# Shaping a minibinder against a c-type cytochrome

The starting design is a 63-residue minibinder that lays its second and third helices against a c-type cytochrome from Azohydromonas. Nothing here has been measured in a laboratory: the structures and all changes in binding are computed predictions.

Target sequence: MNVRVSLVAAVAATIAALGTPVHAAAQEVKTDLYTVVDGNKVDPKTLAGFRAWRQANCAACHGANQEGLAGPSLIERMKVLTREQFNQVVLEGRIERGMPPHKQAPVVVENLDAIYAYLKGRSDGAIKTARVTAIE

Starting binder sequence: MSELERKFRDFLDEALKDKKITITELYEQFLKWAKENKATPEEEYKLGMTLFMVYPLWKKAQQ

Structure prediction before any mutation:
């Protein structure tokens, strides 16, 4: 009784994978004021603002995450301050409210626009964390 | 402690005898004191920061 002999030709089917390299796109937020990548990497000016914020010890009154402490939340206040009002409040203070003037602090005066950019980025929600690093 | 820092403490002790002194009045007296004692801008800023930190603690202690 003849068993059916099947010749099985193994055809190696080459499957051309149409793979394009897929890179996770960096999440970028760019405004005239700042550039933020992945929520915590910032342009050089905005990084200088973070460093000046730390050096001036603003967190002592406003909290390490700008959430408020003895002083008000900067997350909320930066939503309503114009740049000119921010400059006046920081340089001249609000003596009657316990905010000292900073016009005699070189680190603040020389970096005032950088501090504004950093804090505005925090308030806007573009900068997700208080600590930031440079864009690579 | 520097001589200026000692004089600053004496200034605060005297000014804060007025239990009703406001932060604005205290700061105005401080600026006059700083000028009379020839504080540099850096010294005035540092002592001013100390003043703003001390006043609310002192005020709370009056309650």

The binder sits mainly on the target stretch from I95 to A105, much of which is loop. From binder helix 2, I23 touches target E96, and Y27 lies against target I95 and P101. From helix 3, F52 covers target I95, G98 and P100, while M49 meets target P100 and H102. Binder Y45 hydrogen-bonds to target H102 and rests against it and A105, and binder E44 hydrogen-bonds to target Q104.

Each step makes one or more substitutions in the parent, meaning the best binder so far.

## Helix 3 and the target loop

Step 1 makes M49→K and F52→V, and the result is a predicted loss. The lysine trades methionine's contacts with target P100 and H102 for a hydrogen bond to the backbone of target A56. The valine still reaches P100 but no longer I95 or G98, although binder I23 picks up a contact with I95. Reduced nonpolar coverage of the loop is a likely cause, and either substitution could be responsible.

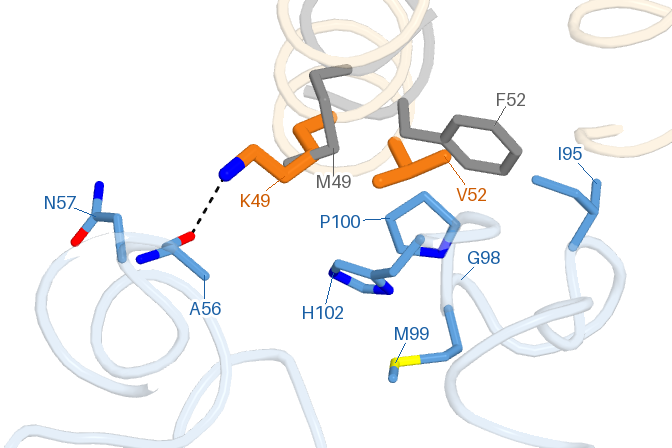
M49→K and F52→V near target A56, I95, P100 and H102, with old side chains in gray, new ones in orange and target residues in blue. Throughout, dashed lines are the polar contacts of just the one model drawn; the description keeps to bonds found in a majority of the models.

Step 2, E44→F, also gives a predicted loss. The parent's glutamate hydrogen-bonds to target Q104, which a phenyl ring cannot do in the same way. That may be the cost, but the variant cannot be placed reliably on the target, so its contacts are unknown.

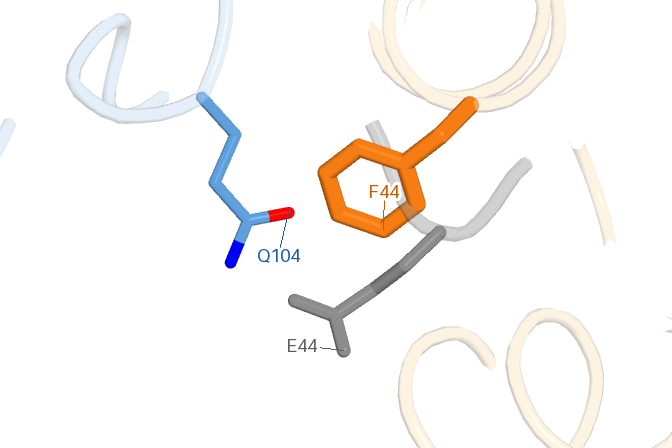
E44→F beside target Q104.

In step 3, E44→R, M49→V and F52→H together bring a large predicted loss. No dependable bound arrangement emerges. The substitutions reverse the charge beside target Q104, shorten the side chain over P100 and H102, and put a more polar ring against I95. Any of these could contribute, and the starting design remains the parent.

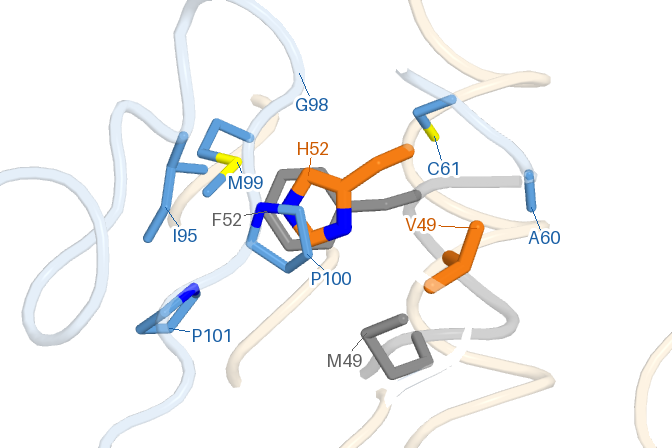
M49→V and F52→H with target A60, C61, I95 and G98 through P101.

Step 4 combines P41→G, E42→N and Y45→D for a predicted gain. Where binder E42 has no lasting contact, N42 lies against target V107 and hydrogen-bonds to its backbone. D45 preserves the tyrosine's contacts with target H102 and A105 and hydrogen-bonds to both H102 and Q104. Binder E44 gives up its own bond to Q104 but stays against it. G41, in the binder loop before helix 3, only grazes target Q104, A105 and P106.

Short polar side chains seem to suit this end of the site, and glycine may give the backbone freedom to position them. The credit belongs to the group, and all three substitutions are carried forward.

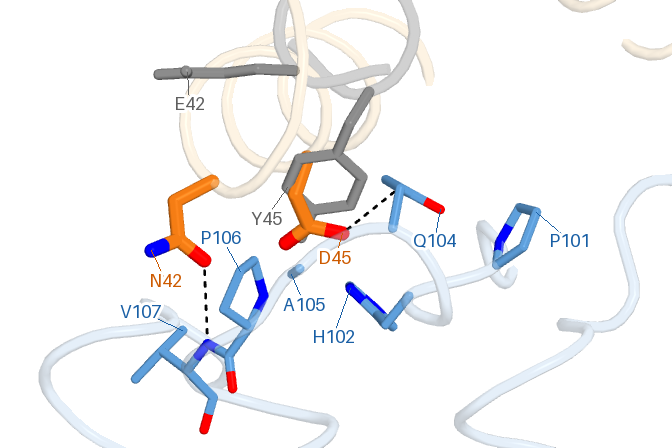
E42→N and Y45→D alongside target H102, Q104, A105 and V107.

Step 5 introduces N42→S, E44→K and D45→E, and the predicted loss is large. The variant's position on the target is too uncertain to read contacts from. Serine is shorter than asparagine and glutamate longer than aspartate, so the parent's hydrogen bonds to target V107, H102 and Q104 may no longer line up. The charge reversal at binder position 44 is another candidate.

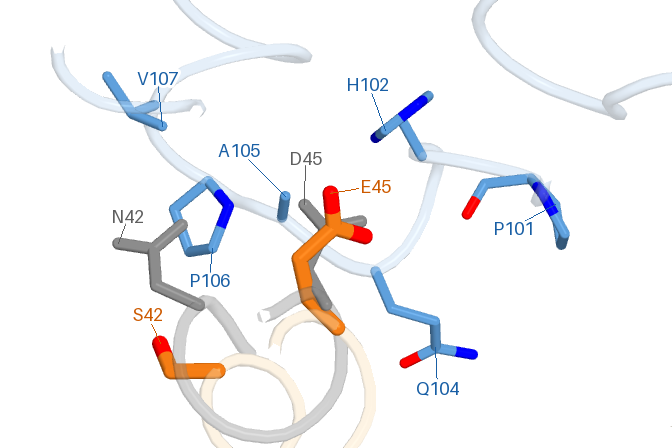
N42→S and D45→E near target H102, Q104, A105 and V107.

## The middle of the interface

With G48→I and M53→I, step 6 yields a predicted gain. Binder G48 has no consistent contact, whereas I48 reaches target Q104. At position 53 the contact thins: methionine rests against target A60 and C61, and isoleucine only brushes them. Binder M49 also loses a contact with target N57.

I48 plausibly fills an empty space, and replacing a glycine may steady the helix, though this step cannot separate the two substitutions. Both isoleucines join the parent.

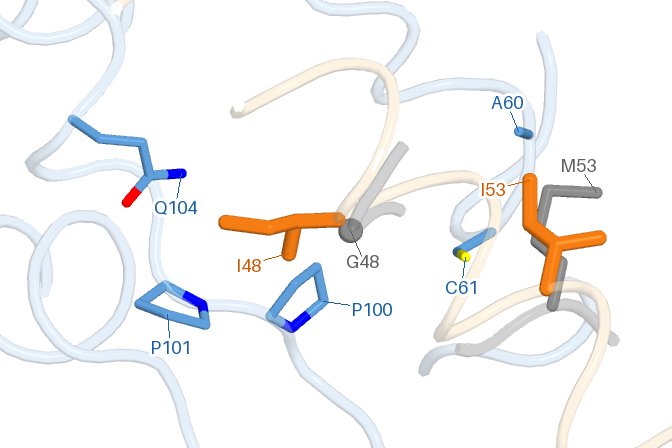
G48→I and M53→I with target A60, C61, P100, P101 and Q104.

Step 7 makes E44→H, D45→P and F52→T, at a large predicted loss. There is no trustworthy complex to inspect, but the chemistry suggests several problems. Proline cannot supply aspartate's hydrogen bonds to target H102 and Q104, and it can distort a helix. Threonine is much smaller than the ring that spans target I95, G98, M99 and P100 in the parent, and histidine removes the negative charge at binder position 44.

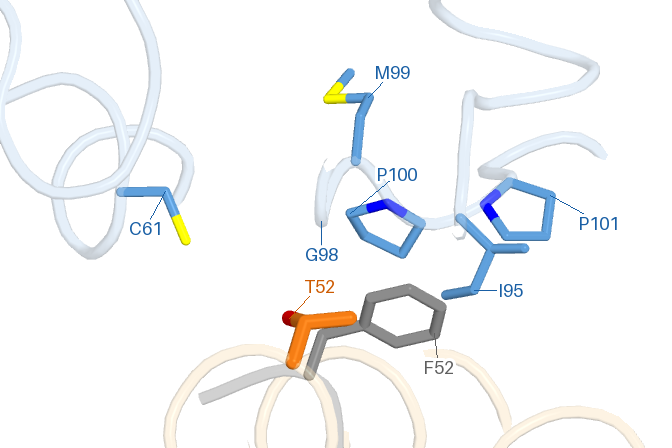
F52→T facing target I95, G98, M99 and P100.

Pairing Y27→H with F52→V in step 8 likewise produces a large predicted loss. In the parent, these two aromatic rings share target I95 and cover P101 and P100 respectively. Broad rings sit well against proline, so shrinking both may remove too much of the nonpolar interface. The variant has no well-defined placement to confirm this, and the parent is unchanged.

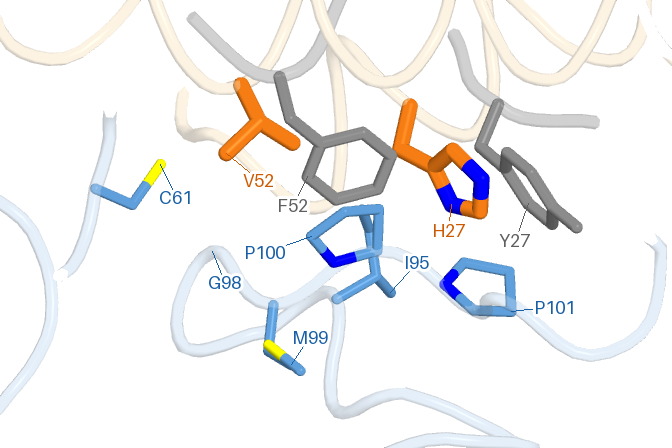
Y27→H and F52→V around target I95, P100 and P101.

## Helix 2 beside target I95 and E96

Step 9 is the single substitution T24→R, a predicted gain. Threonine makes only glancing contact with target I95 and E96, while arginine lies along both and forms a salt bridge with E96. Binder I23 shifts its contact from E96 to I95. Arginine appears well matched to this mixed patch, with a hydrocarbon stem for the nonpolar surface and a positive tip for the carboxylate. R24 is carried forward.

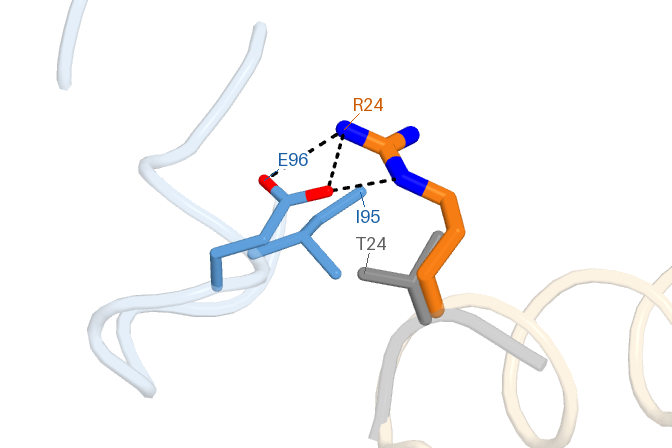
T24→R beside target I95 and E96.

## The start of helix 3 and the loop before it

In step 10, G41→Y causes a large predicted loss. The tyrosine makes a firmer contact with target P106 than glycine does. However, binder N42 loses both its hydrogen bond and its packing with target V107, and D45 no longer lies snugly against target H102. The bulky ring probably props this end of the binder away from the target. A residue with little contact of its own can matter by leaving room for its neighbors.

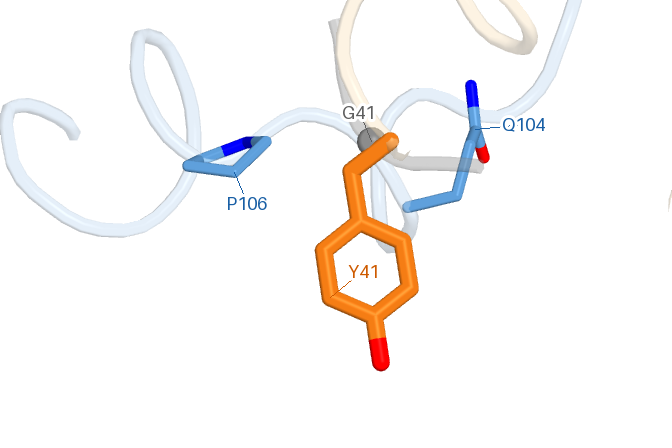
G41→Y near target Q104 and P106.

Step 11 applies G41→P, D45→Y and I48→Q, and a large predicted loss follows. Y45 keeps a hydrogen bond to target H102 and gains one to the backbone of target A56, but lacks aspartate's bond to Q104. Q48 leaves Q104 to touch target P100 and bond to the backbone of P101. Meanwhile, binder N42 separates from target V107, and E44 from Q104. The new bonds apparently fail to make up for the contacts given up.

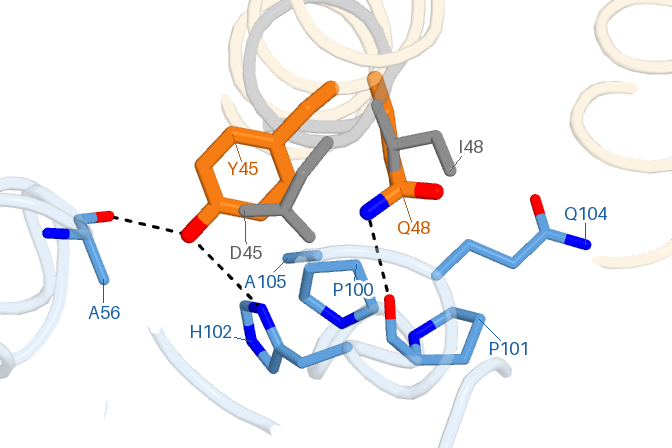
D45→Y and I48→Q among target A56, P100, P101, H102 and Q104.

E44→R alone, in step 12, gives a large predicted loss. Arginine hydrogen-bonds to target Q104, which the parent's glutamate simply leans against. Yet binder D45 loses its bond to Q104, and I48 moves from Q104 to target P100. The long, positive side chain seems to disturb the way its neighbors share this glutamine, so its own bond comes at their expense.

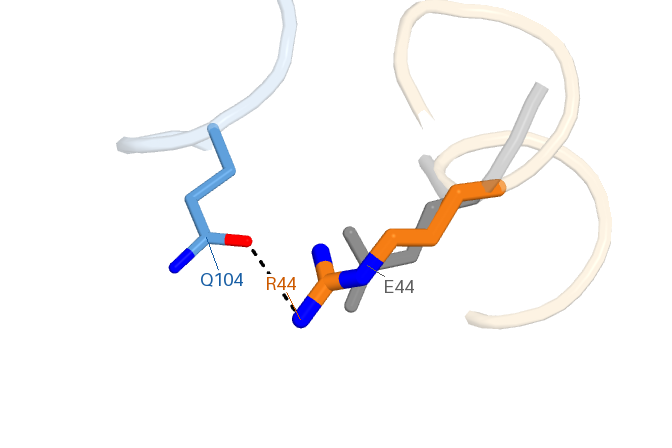
E44→R next to target Q104.

## The two flanks of the site

Step 13 tries R24→M and returns a predicted loss. Methionine still lies against target I95 and E96, but it cannot form the salt bridge. Since the packing partners stay the same, the comparison suggests that arginine's charge contributes as well as its length.

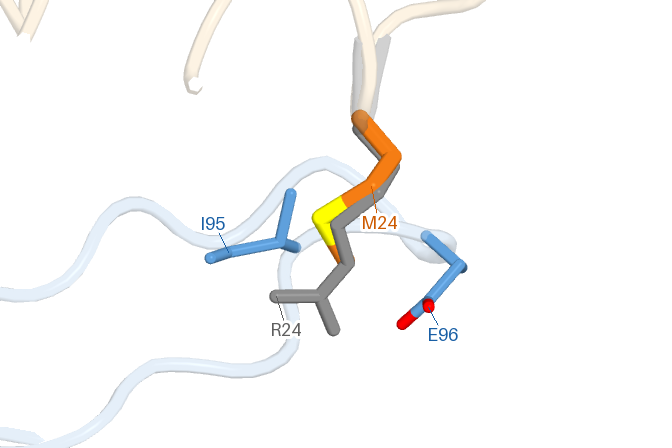
R24→M with target I95 and E96.

For step 14, R24→K and I53→M, the outcome is a predicted loss. Lysine keeps the salt bridge and contact with target E96, but neither it nor binder I23 now rests on target I95. The restored methionine skims target A60 and C61 much as isoleucine does. The contacts hint that charge alone is not enough at position 24, although an effect from position 53 cannot be excluded.

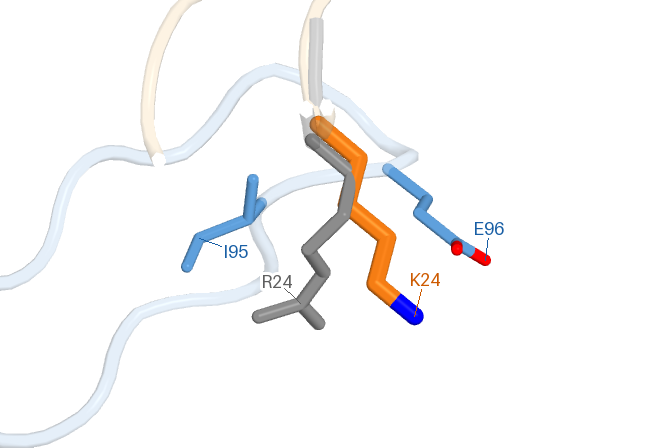
R24→K with target I95 and E96.

Step 15 makes D45→Y on its own, for a large predicted loss. The tyrosine touches target A56, H102 and A105 and bonds to the A56 backbone, but aspartate's hydrogen bonds to H102 and Q104 are gone. Binder N42 also comes off target V107, and M49 off H102. This reversal isolates one part of step 4 and supports aspartate in the present parent, probably because its small size lets nearby residues approach the target.

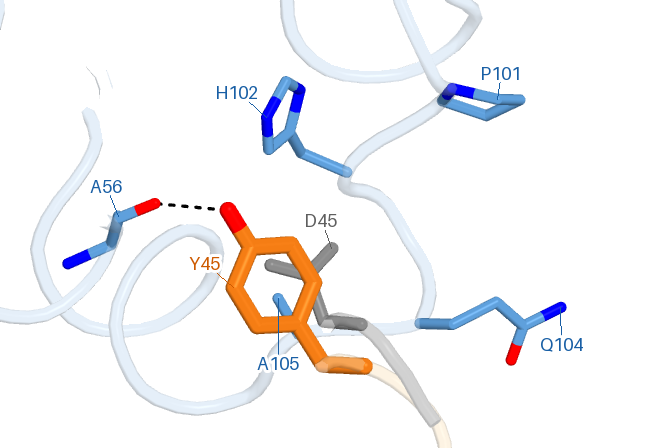
D45→Y among target A56, H102, Q104 and A105.

Step 16 couples E44→R with D45→E and again shows a large predicted loss. E45 keeps a bond to target H102 and contact with A105, but not the bond to Q104. R44 stays against Q104, while binder I48 loses that contact and N42 loses target V107. Glutamate's extra carbon may spoil the fit, but E44→R is already very costly alone, so the share due to D45→E is unknown.

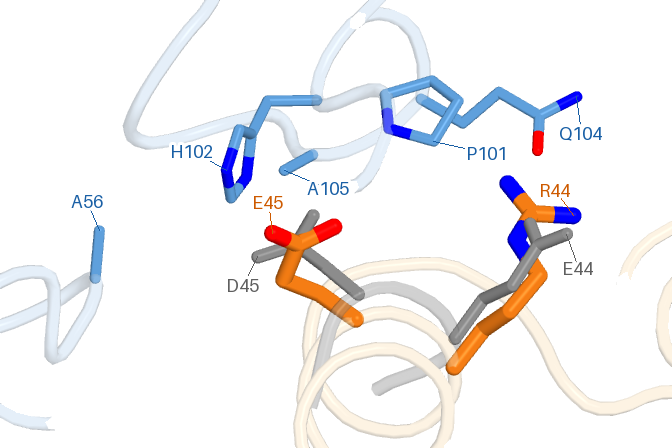
E44→R and D45→E near target H102, Q104 and A105.

In step 17, R24→Y and E44→Q lead to a large predicted loss. Tyrosine retains contact with target I95 and E96 and replaces the salt bridge with a hydrogen bond. Glutamine sits against target Q104 as glutamate does. Each substitution removes a charge, which may matter, but these modest contact changes do not explain the size of the loss.

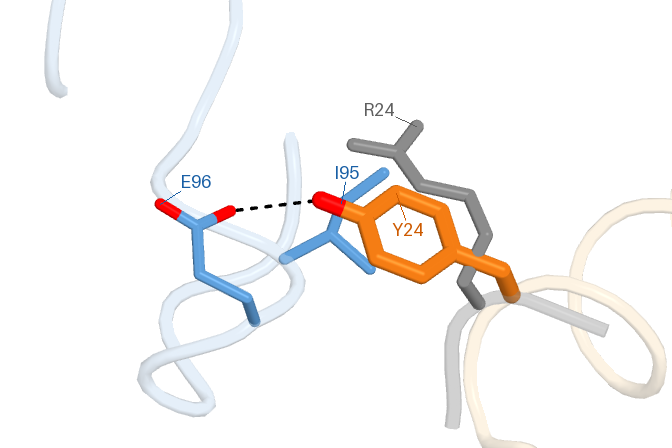
R24→Y beside target I95 and E96.

## The interface as a whole

The best design is the parent formed in step 9, a large predicted gain over the start with a confidently modelled interface. It carries T24→R, P41→G, E42→N, Y45→D, G48→I and M53→I.

Final binder sequence: MSELERKFRDFLDEALKDKKITIRELYEQFLKWAKENKATGNEEDKLIMTLFIVYPLWKKAQQ

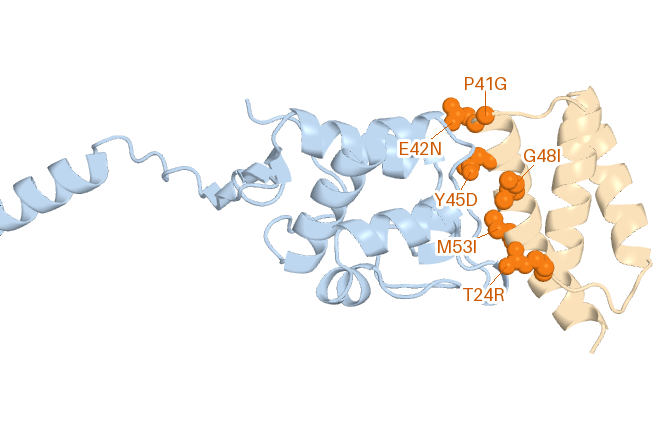
The whole final complex, with the target in pale blue, the binder in pale orange and the side chains that differ from the start as orange spheres.

The predictions favor a nonpolar center with well-fitted polar residues on either side. In the center, the binder's aromatic Y27 and F52 cover target I95 and the loop from G98 to P101, with M49 against target H102. Smaller or more polar replacements fare poorly, although they appear only in combinations. On one flank, binder position 24 does best as arginine, which pairs with target E96 while joining I23 against I95.

On the other flank, the predictions favor a compact arrangement: glycine at binder position 41, asparagine at 42 for the backbone of target V107, and aspartate at 45 to bridge target H102 and Q104. Glutamate at 44 and a nonpolar isoleucine at 48 complete the surroundings of Q104. The changes to avoid are a bulky ring at 41 or 45, a positive or aromatic side chain at 44, and loss of the charge at 24. Against this target, a new hydrogen bond is not predicted to help when it displaces the binder's existing contacts with Q104 or V107.